Designing a minibinder against a DUF4242 domain-containing protein

The target is a bacterial DUF4242 domain-containing protein.

Target sequence: MSLYIIVHSLKVSSEQFSAAMQSEAVPELAKAMSSGATPAKCLKSWNPLPYGKTDTFICLWEANNPSDIEATLGPDMLGMITCDPMQVDEIDWADVAKAAI

Starting binder sequence: MKVESYEEALEIVKKRYLKVGYSEKKAEKLAKKGLDAYKKHYKEKNGEEEEEYGYIIEFTKFGLFIRVFKLKEKNN

Predicted complex (target, then binder):
């Protein structure tokens, strides 16, 4: 399993995307990911839309490869957002500080 | 929707990619990759075996949900 950051660009208006993200289906996807029913798993998202950045939504994913992320997102999400995963390593600066003690 | 063949499942998922605006070629590629990813994931969780598989494909308000299941084992 590897970590991926995705800076999604919206293909639809921020209002349309926000409405989709407020749907009752979001808790269902979250349960499916946490129970291991999906090929990949979204760990965190950062939503800048309320703060004036109207074309971006950011996610951290755990996956074996990028195509598993696309598979988990599915056609409806991929119709609304781009998906170009960037593999990353995580730096936890608290851990770095602890190692200096 | 429950189907018992890979080809039926592939066509259902491909049609949804077409509906959201992908080309024929891209829709087929994405549908195949997506369905194969779910099948592989199921096999890895449940122990890889040579089995026949069925598929449950549901389009929710949020998107696509796929579940893979084993078909009834054959008696031979």
């Amino acid at each position: 399993m590897s970590l991926y950051i995705i800076v999604h660009s919206l293909k639809v208006s921020s209002e349309q995307f926000s409405a989709a993200m407020q749907s009752e289906a979001v808790p269902e996807l979250a349960k499916a990911m946490s129970s291991g029913a999906t090929p990949a798993k979204c760990l965190k998202s950062w939503n800048p839309l309320p703060y004036g950045k109207t074309d971006t939504f950011i996610c951290l994913w755990e996956a074996n490869n990028p195509s598993d992320i696309e598979a988990t997102l599915g056609p409806d999400m991929l119709g609304m957002i781009t998906c170009d995963p960037m593999q990353v390593d995580e730096i936890d600066w608290a851990d770095v500080a602890k190692a200096a003690i | 929707m429950k189907v018992e063949s890979y080809e039926e499942a592939l066509e259902i998922v491909k049609k949804r990619y077409l509906k959201v605006g992908y080309s024929e070629k891209k829709a087929e590629k994405l549908a195949k990759k997506g369905l194969d990813a779910y099948k592989k994931h199921y096999k890895e969780k449940n122990g890889e075996e040579e089995e026949e598989y069925g598929y449950i494909i549901e389009f929710t308000k949020f998107g696509l949900f796929i579940r893979v299941f084993k078909l009834k084992e054959k008696n031979n």

All structures and effects of sequence changes described here are computed predictions, not measurements.

Mutant 1. With the starting design as the reference, L30Y edits a residue in the binder's second helix that only grazes target E70. The thing to know about L30Y is that it weakens the predicted interaction. The mutant cannot be placed on the target with confidence, so no contacts explain the loss, though the ring may be too bulky here.

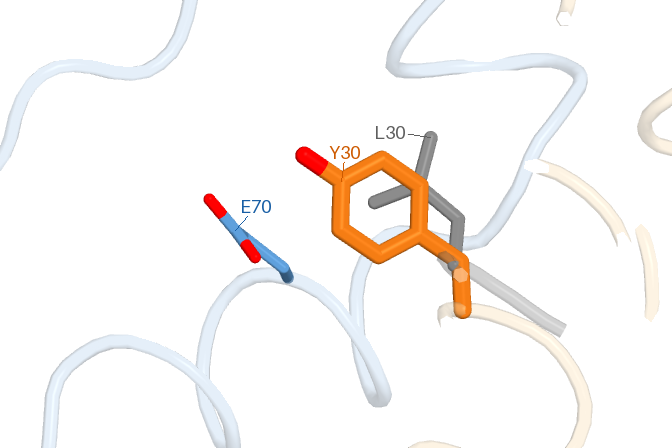
L30Y near target E70, with the old side chain gray, the new one orange and target residues blue. Here and below, any dashes link polar atoms that lie close in one sampled model; the text follows the consensus of the predictions, so the two can differ.

Mutant 2. F59W enlarges a residue on the binder's second strand that lightly brushes target P75 and D76. Predicted binding comes out level with the reference. W59 makes no consistent contact with the target, so the larger ring appears to add nothing.

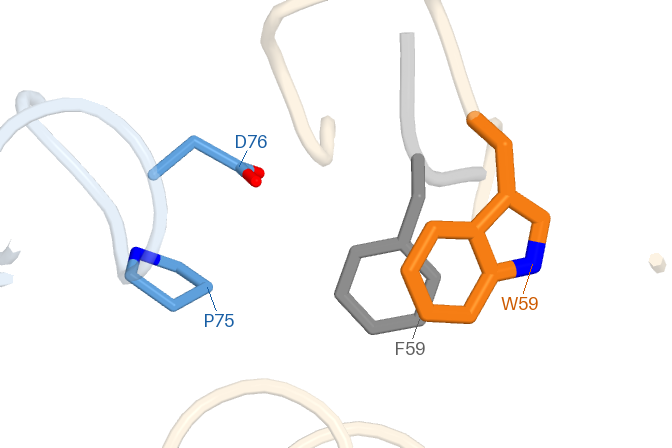
F59W with target P75 and D76.

Mutant 3. Y38W changes a ring in the binder's second helix that rests against target P39 and A71. In this mutant, the modelled interface binds far better. W38 packs against target T38 and P39 and hydrogen-bonds to the A71 backbone. Binder G63 and L64 gain backbone hydrogen bonds to target L73 and T72, respectively, and binder L30 settles against E70, while binder K45 loses its bond to S35. The indole, a broad surface with its own hydrogen-bond donor, probably seats the binder more snugly. Y38W joins the reference.

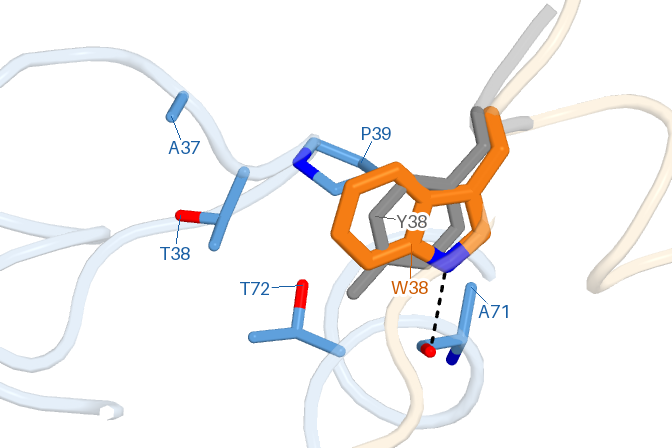
Y38W with target T38, P39, A71 and T72.

Mutant 4. Y17L replaces a tyrosine in the binder's first helix that lies against target G74, P75 and L78. The predicted change in binding is a large decrease, and no reliable pose emerges. Leucine is hydrophobic, but it may lack the reach and flat face needed to cover this patch.

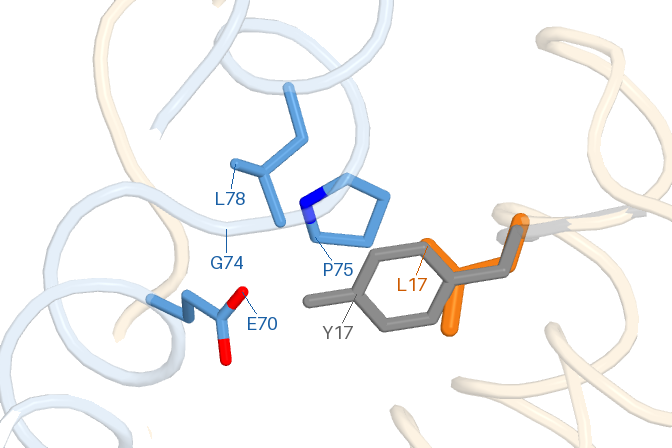
Y17L with target G74, P75 and L78.

Mutant 5. R16P removes a first-helix arginine that packs against target P75 and forms a salt bridge with D76. The computed effect on binding is unfavorable. P16 still touches P75, but the bridge is gone. Binder Y22 trades its hydrogen bonds to target K11 and L78 for one to E70, and binder W38 leaves P39. The lost charge and proline's tendency to distort helices could both contribute.

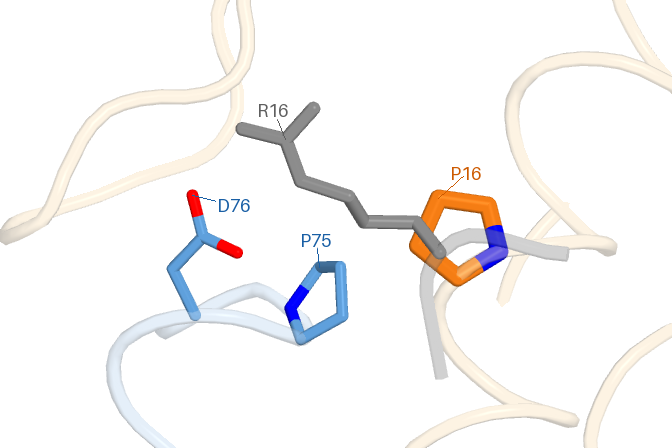
R16P with target P75 and D76.

Mutant 6. F62A trims a binder loop residue that touches target M21, A25, V26, L29 and M77. With this edit, the complex is predicted to form more readily. A62 keeps only A25, V26 and L29, while binder K61 now reaches target A20, and the backbone bond to target L73 passes from binder G63 to L64. A small side chain likely lets the loop settle against the target's helices. The reference now carries Y38W and F62A.

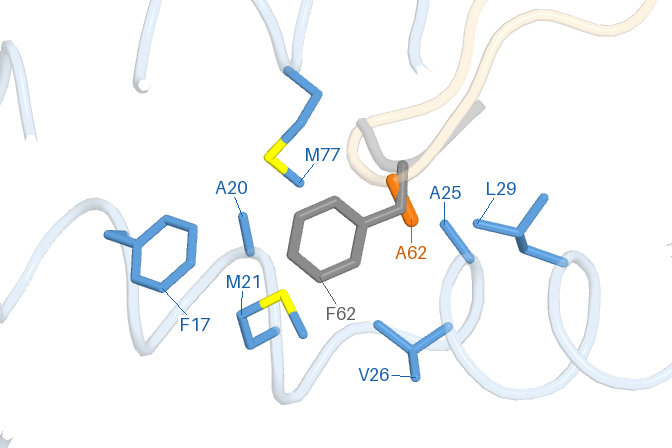
F62A with target M21, A25, V26, L29 and M77.

Mutant 7. Y17H puts a smaller, more polar ring in place of the binder tyrosine covering target G74, P75 and L78. The main point is that it greatly weakens the predicted interaction. H17 holds only P75, binder V20 loses target G79, and binder Y22 loses its bond to K11 and its packing on L78. A ring alone seems insufficient, and tyrosine's size may also support its neighbors' contacts.

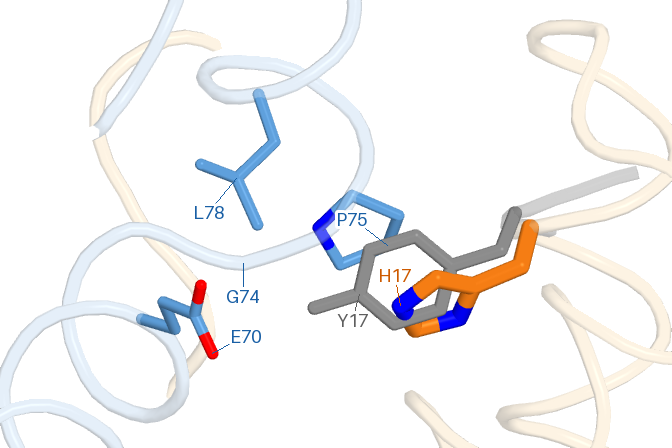
Y17H with target G74, P75 and L78.

Mutant 8. Y17K offers a flexible, charged side chain to the patch that binder Y17 covers, target G74, P75 and L78. Predicted binding falls far below the reference, and the pose is uncertain. Like leucine and histidine, lysine presumably cannot reproduce tyrosine's broad contact with this nonpolar surface.

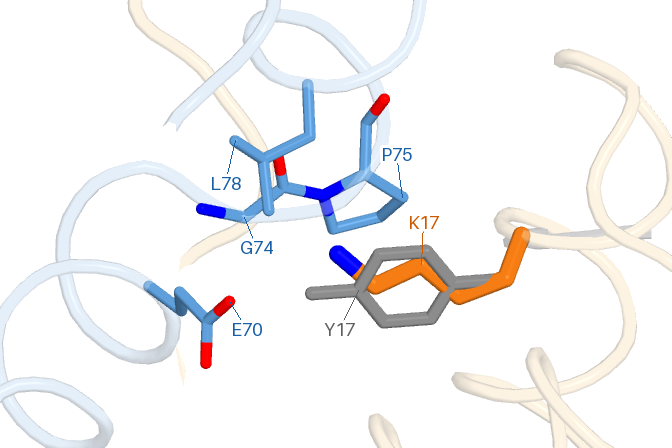
Y17K laid onto the reference pose, with target G74, P75 and L78.

Mutant 9. V20T adds polarity to a residue in the binder's first helix that touches target P75 and G79. The modelled interface binds about as well as before. T20 stays against P75 and hydrogen-bonds to its backbone, but drops G79, and binder F65 loses contact with target E28. The new bond may simply offset the lost packing. The reference keeps V20.

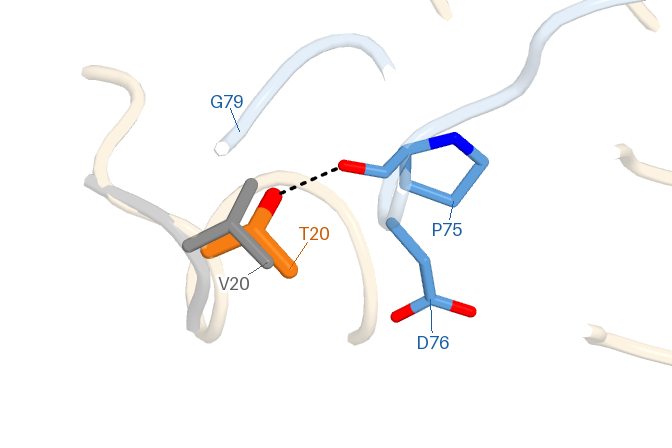
V20T with target P75 and G79.

Mutant 10. E58R reverses a charge on the binder's second strand, where the glutamate sits near the similarly negative target E28. The prediction shows essentially no change in binding. R58 does form a salt bridge with E28, but such pairs often yield little when water competes for both charges, which may apply here.

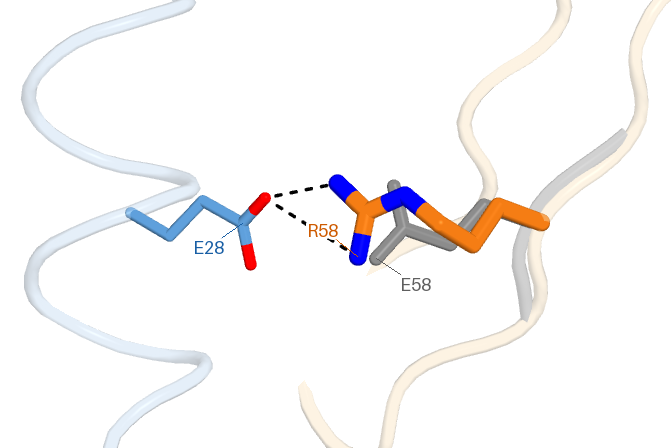
E58R with target E28.

Mutant 11. A62L enlarges the binder loop alanine that nestles against target A25, V26 and L29. The edit is strongly unfavorable for predicted binding. L62 reaches target A20, M21 and M77 and keeps A25 and V26, but loses L29. As with phenylalanine, touching more of the target does not mean fitting better, and the bulk probably keeps the loop from seating well.

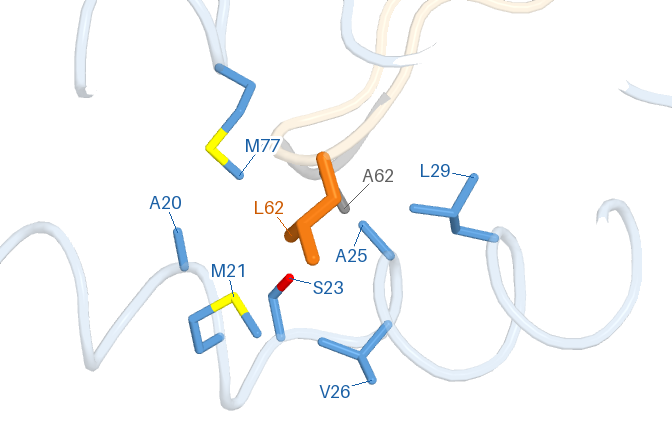
A62L with target A20, M21, A25, V26, L29 and M77.

Mutant 12. L64A shortens a residue on the binder's third strand that packs against target G74 and P75 and makes backbone hydrogen bonds with T72 and L73. The complex is expected to form about as readily as the reference. A64 retains only the T72 bond. The leucine side chain thus looks dispensable, although the contacts do not explain why these losses cost so little.

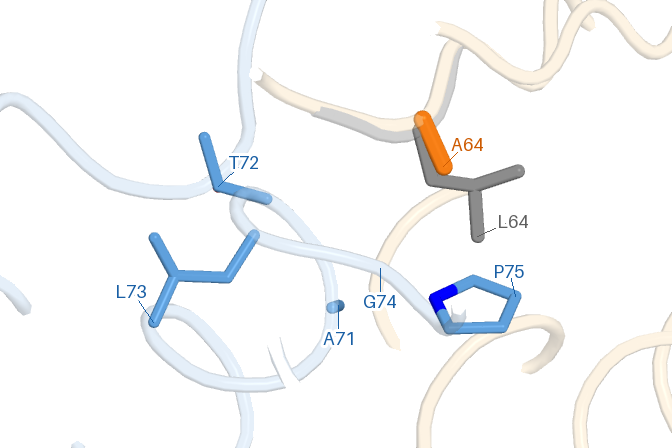
L64A with target T72, L73, G74 and P75.

Mutant 13. A62Y places a ring where the binder's alanine meets target A25, V26 and L29. What matters here is that the predicted interaction becomes much weaker. Y62 keeps those contacts and adds target A20 and S23, but binder L64 loses its backbone bond to L73 and binder F65 leaves E28. Phenylalanine, leucine and tyrosine all trail alanine, which suggests that space is limiting.

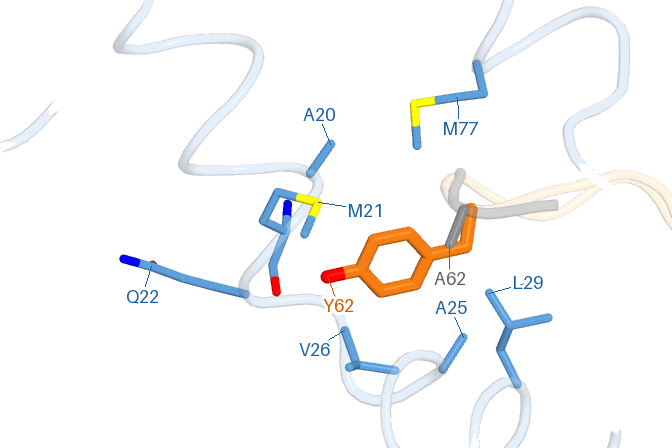
A62Y with target A20, A25, V26 and L29.

Mutant 14. A37F enlarges a second-helix binder alanine that sits against target P39. Modelled binding shows a loss relative to the reference. F37 touches target L29, T38, P39 and T72, but the whole binder shifts. Binder V20 leaves P75 and G79, Y22 loses its bond to K11, and both Y17 and Y22 bond to target E70 instead. The ring seems to make room for itself at the expense of contacts elsewhere.

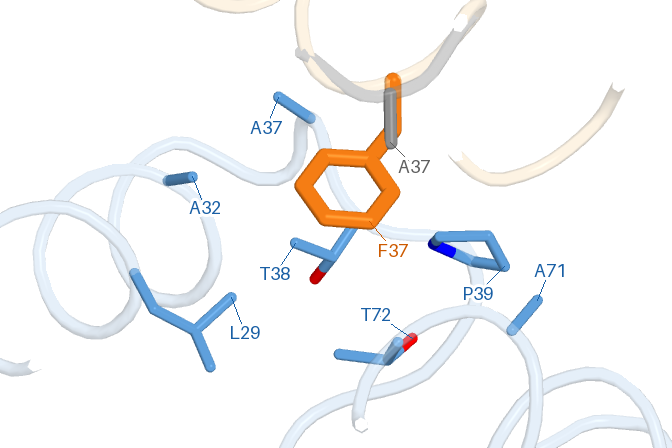
A37F with the old binder laid onto the new pose, showing target L29, T38, P39 and T72.

Mutant 15. K61R swaps positive side chains at a binder loop position touching target A20. The predicted interface binds no differently to speak of. R61 makes the same contact, and its guanidinium group apparently finds no new partner.

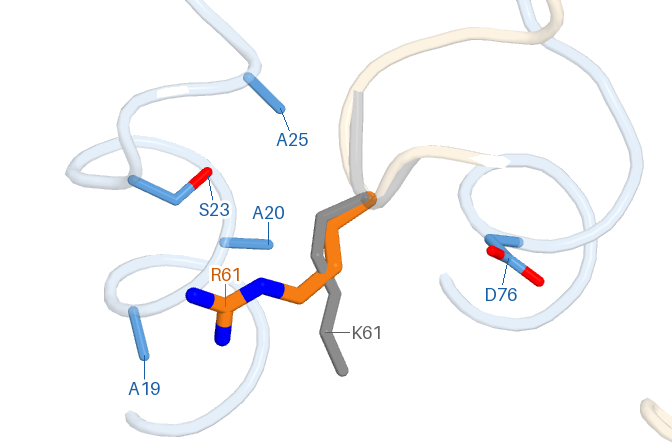
K61R with target A20, S23 and D76.

Mutant 16. G63Q adds a side chain to a binder loop glycine that only skims target T72 and L73. Computed binding drops sharply. Q63 packs against target L29, but binder F59, K61 and A62 lose their contacts with P75, A20 and A25, respectively. The loop may need glycine's small size or its freedom to adopt unusual backbone angles.

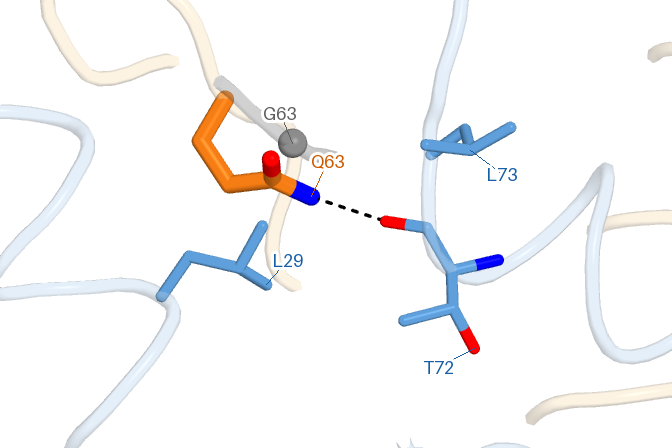
G63Q with target L29, T72 and L73.

Mutant 17. K61A removes the charge and most of the length of the binder lysine beside target A20. The effect on predicted binding is roughly neutral. A61 still touches A20, although binder A62 loses target L29. Since arginine also changes little, neither length nor charge seems important here.

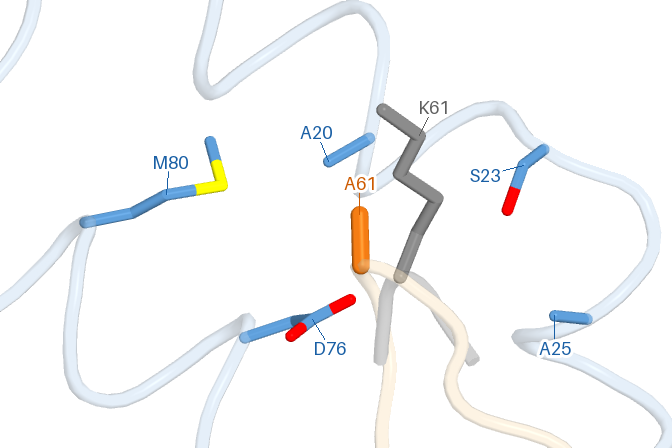
K61A with target A20, S23 and D76.

Mutant 18. E58K puts a lysine in place of the binder glutamate that lies close to target E28. The modelled complex forms about as readily as before. K58 bridges to E28, as arginine does, suggesting that this charge pairing contributes little either way. The reference keeps E58.

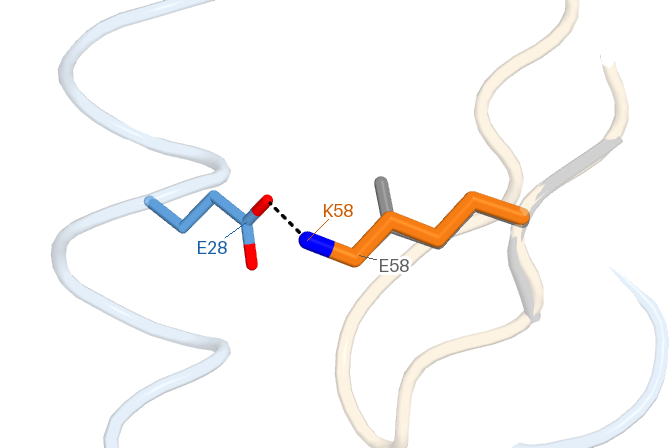
E58K with target E28.

The best design overall is mutant 6, which carries Y38W and F62A. It has a confidently modelled interface and is predicted to bind far better than the starting design.

Final binder sequence: MKVESYEEALEIVKKRYLKVGYSEKKAEKLAKKGLDAWKKHYKEKNGEEEEEYGYIIEFTKAGLFIRVFKLKEKNN

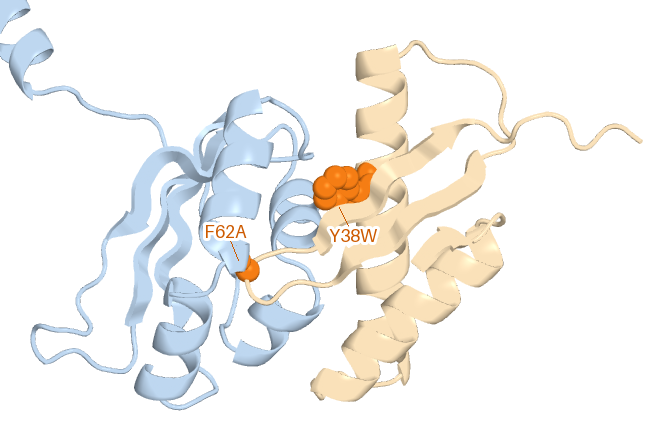
The final complex, with the target pale blue, the binder pale orange and the side chains that differ from the start as orange spheres.

The predictions favor a binder with large aromatic side chains at two sites: tyrosine at 17, across target G74, P75 and L78, and tryptophan at 38, against target T38 and P39 and bonded to the A71 backbone. They favor small residues at other close approaches: alanine at 62 against target A25, V26 and L29, glycine at 63, and alanine at 37 against P39. Arginine at 16, paired with target D76, and leucine at 30 are preferred to the replacements tried. Binder Y22, H41, K45 and F65 also contact the target, but their importance is untested.

Binder positions 20, 58, 59, 61 and 64 tolerate the edits tried without a predicted gain, even when a hydrogen bond or salt bridge appears. The predictions argue against replacing Y17, putting proline at 16, and adding bulk at 30, 37, 62 or 63.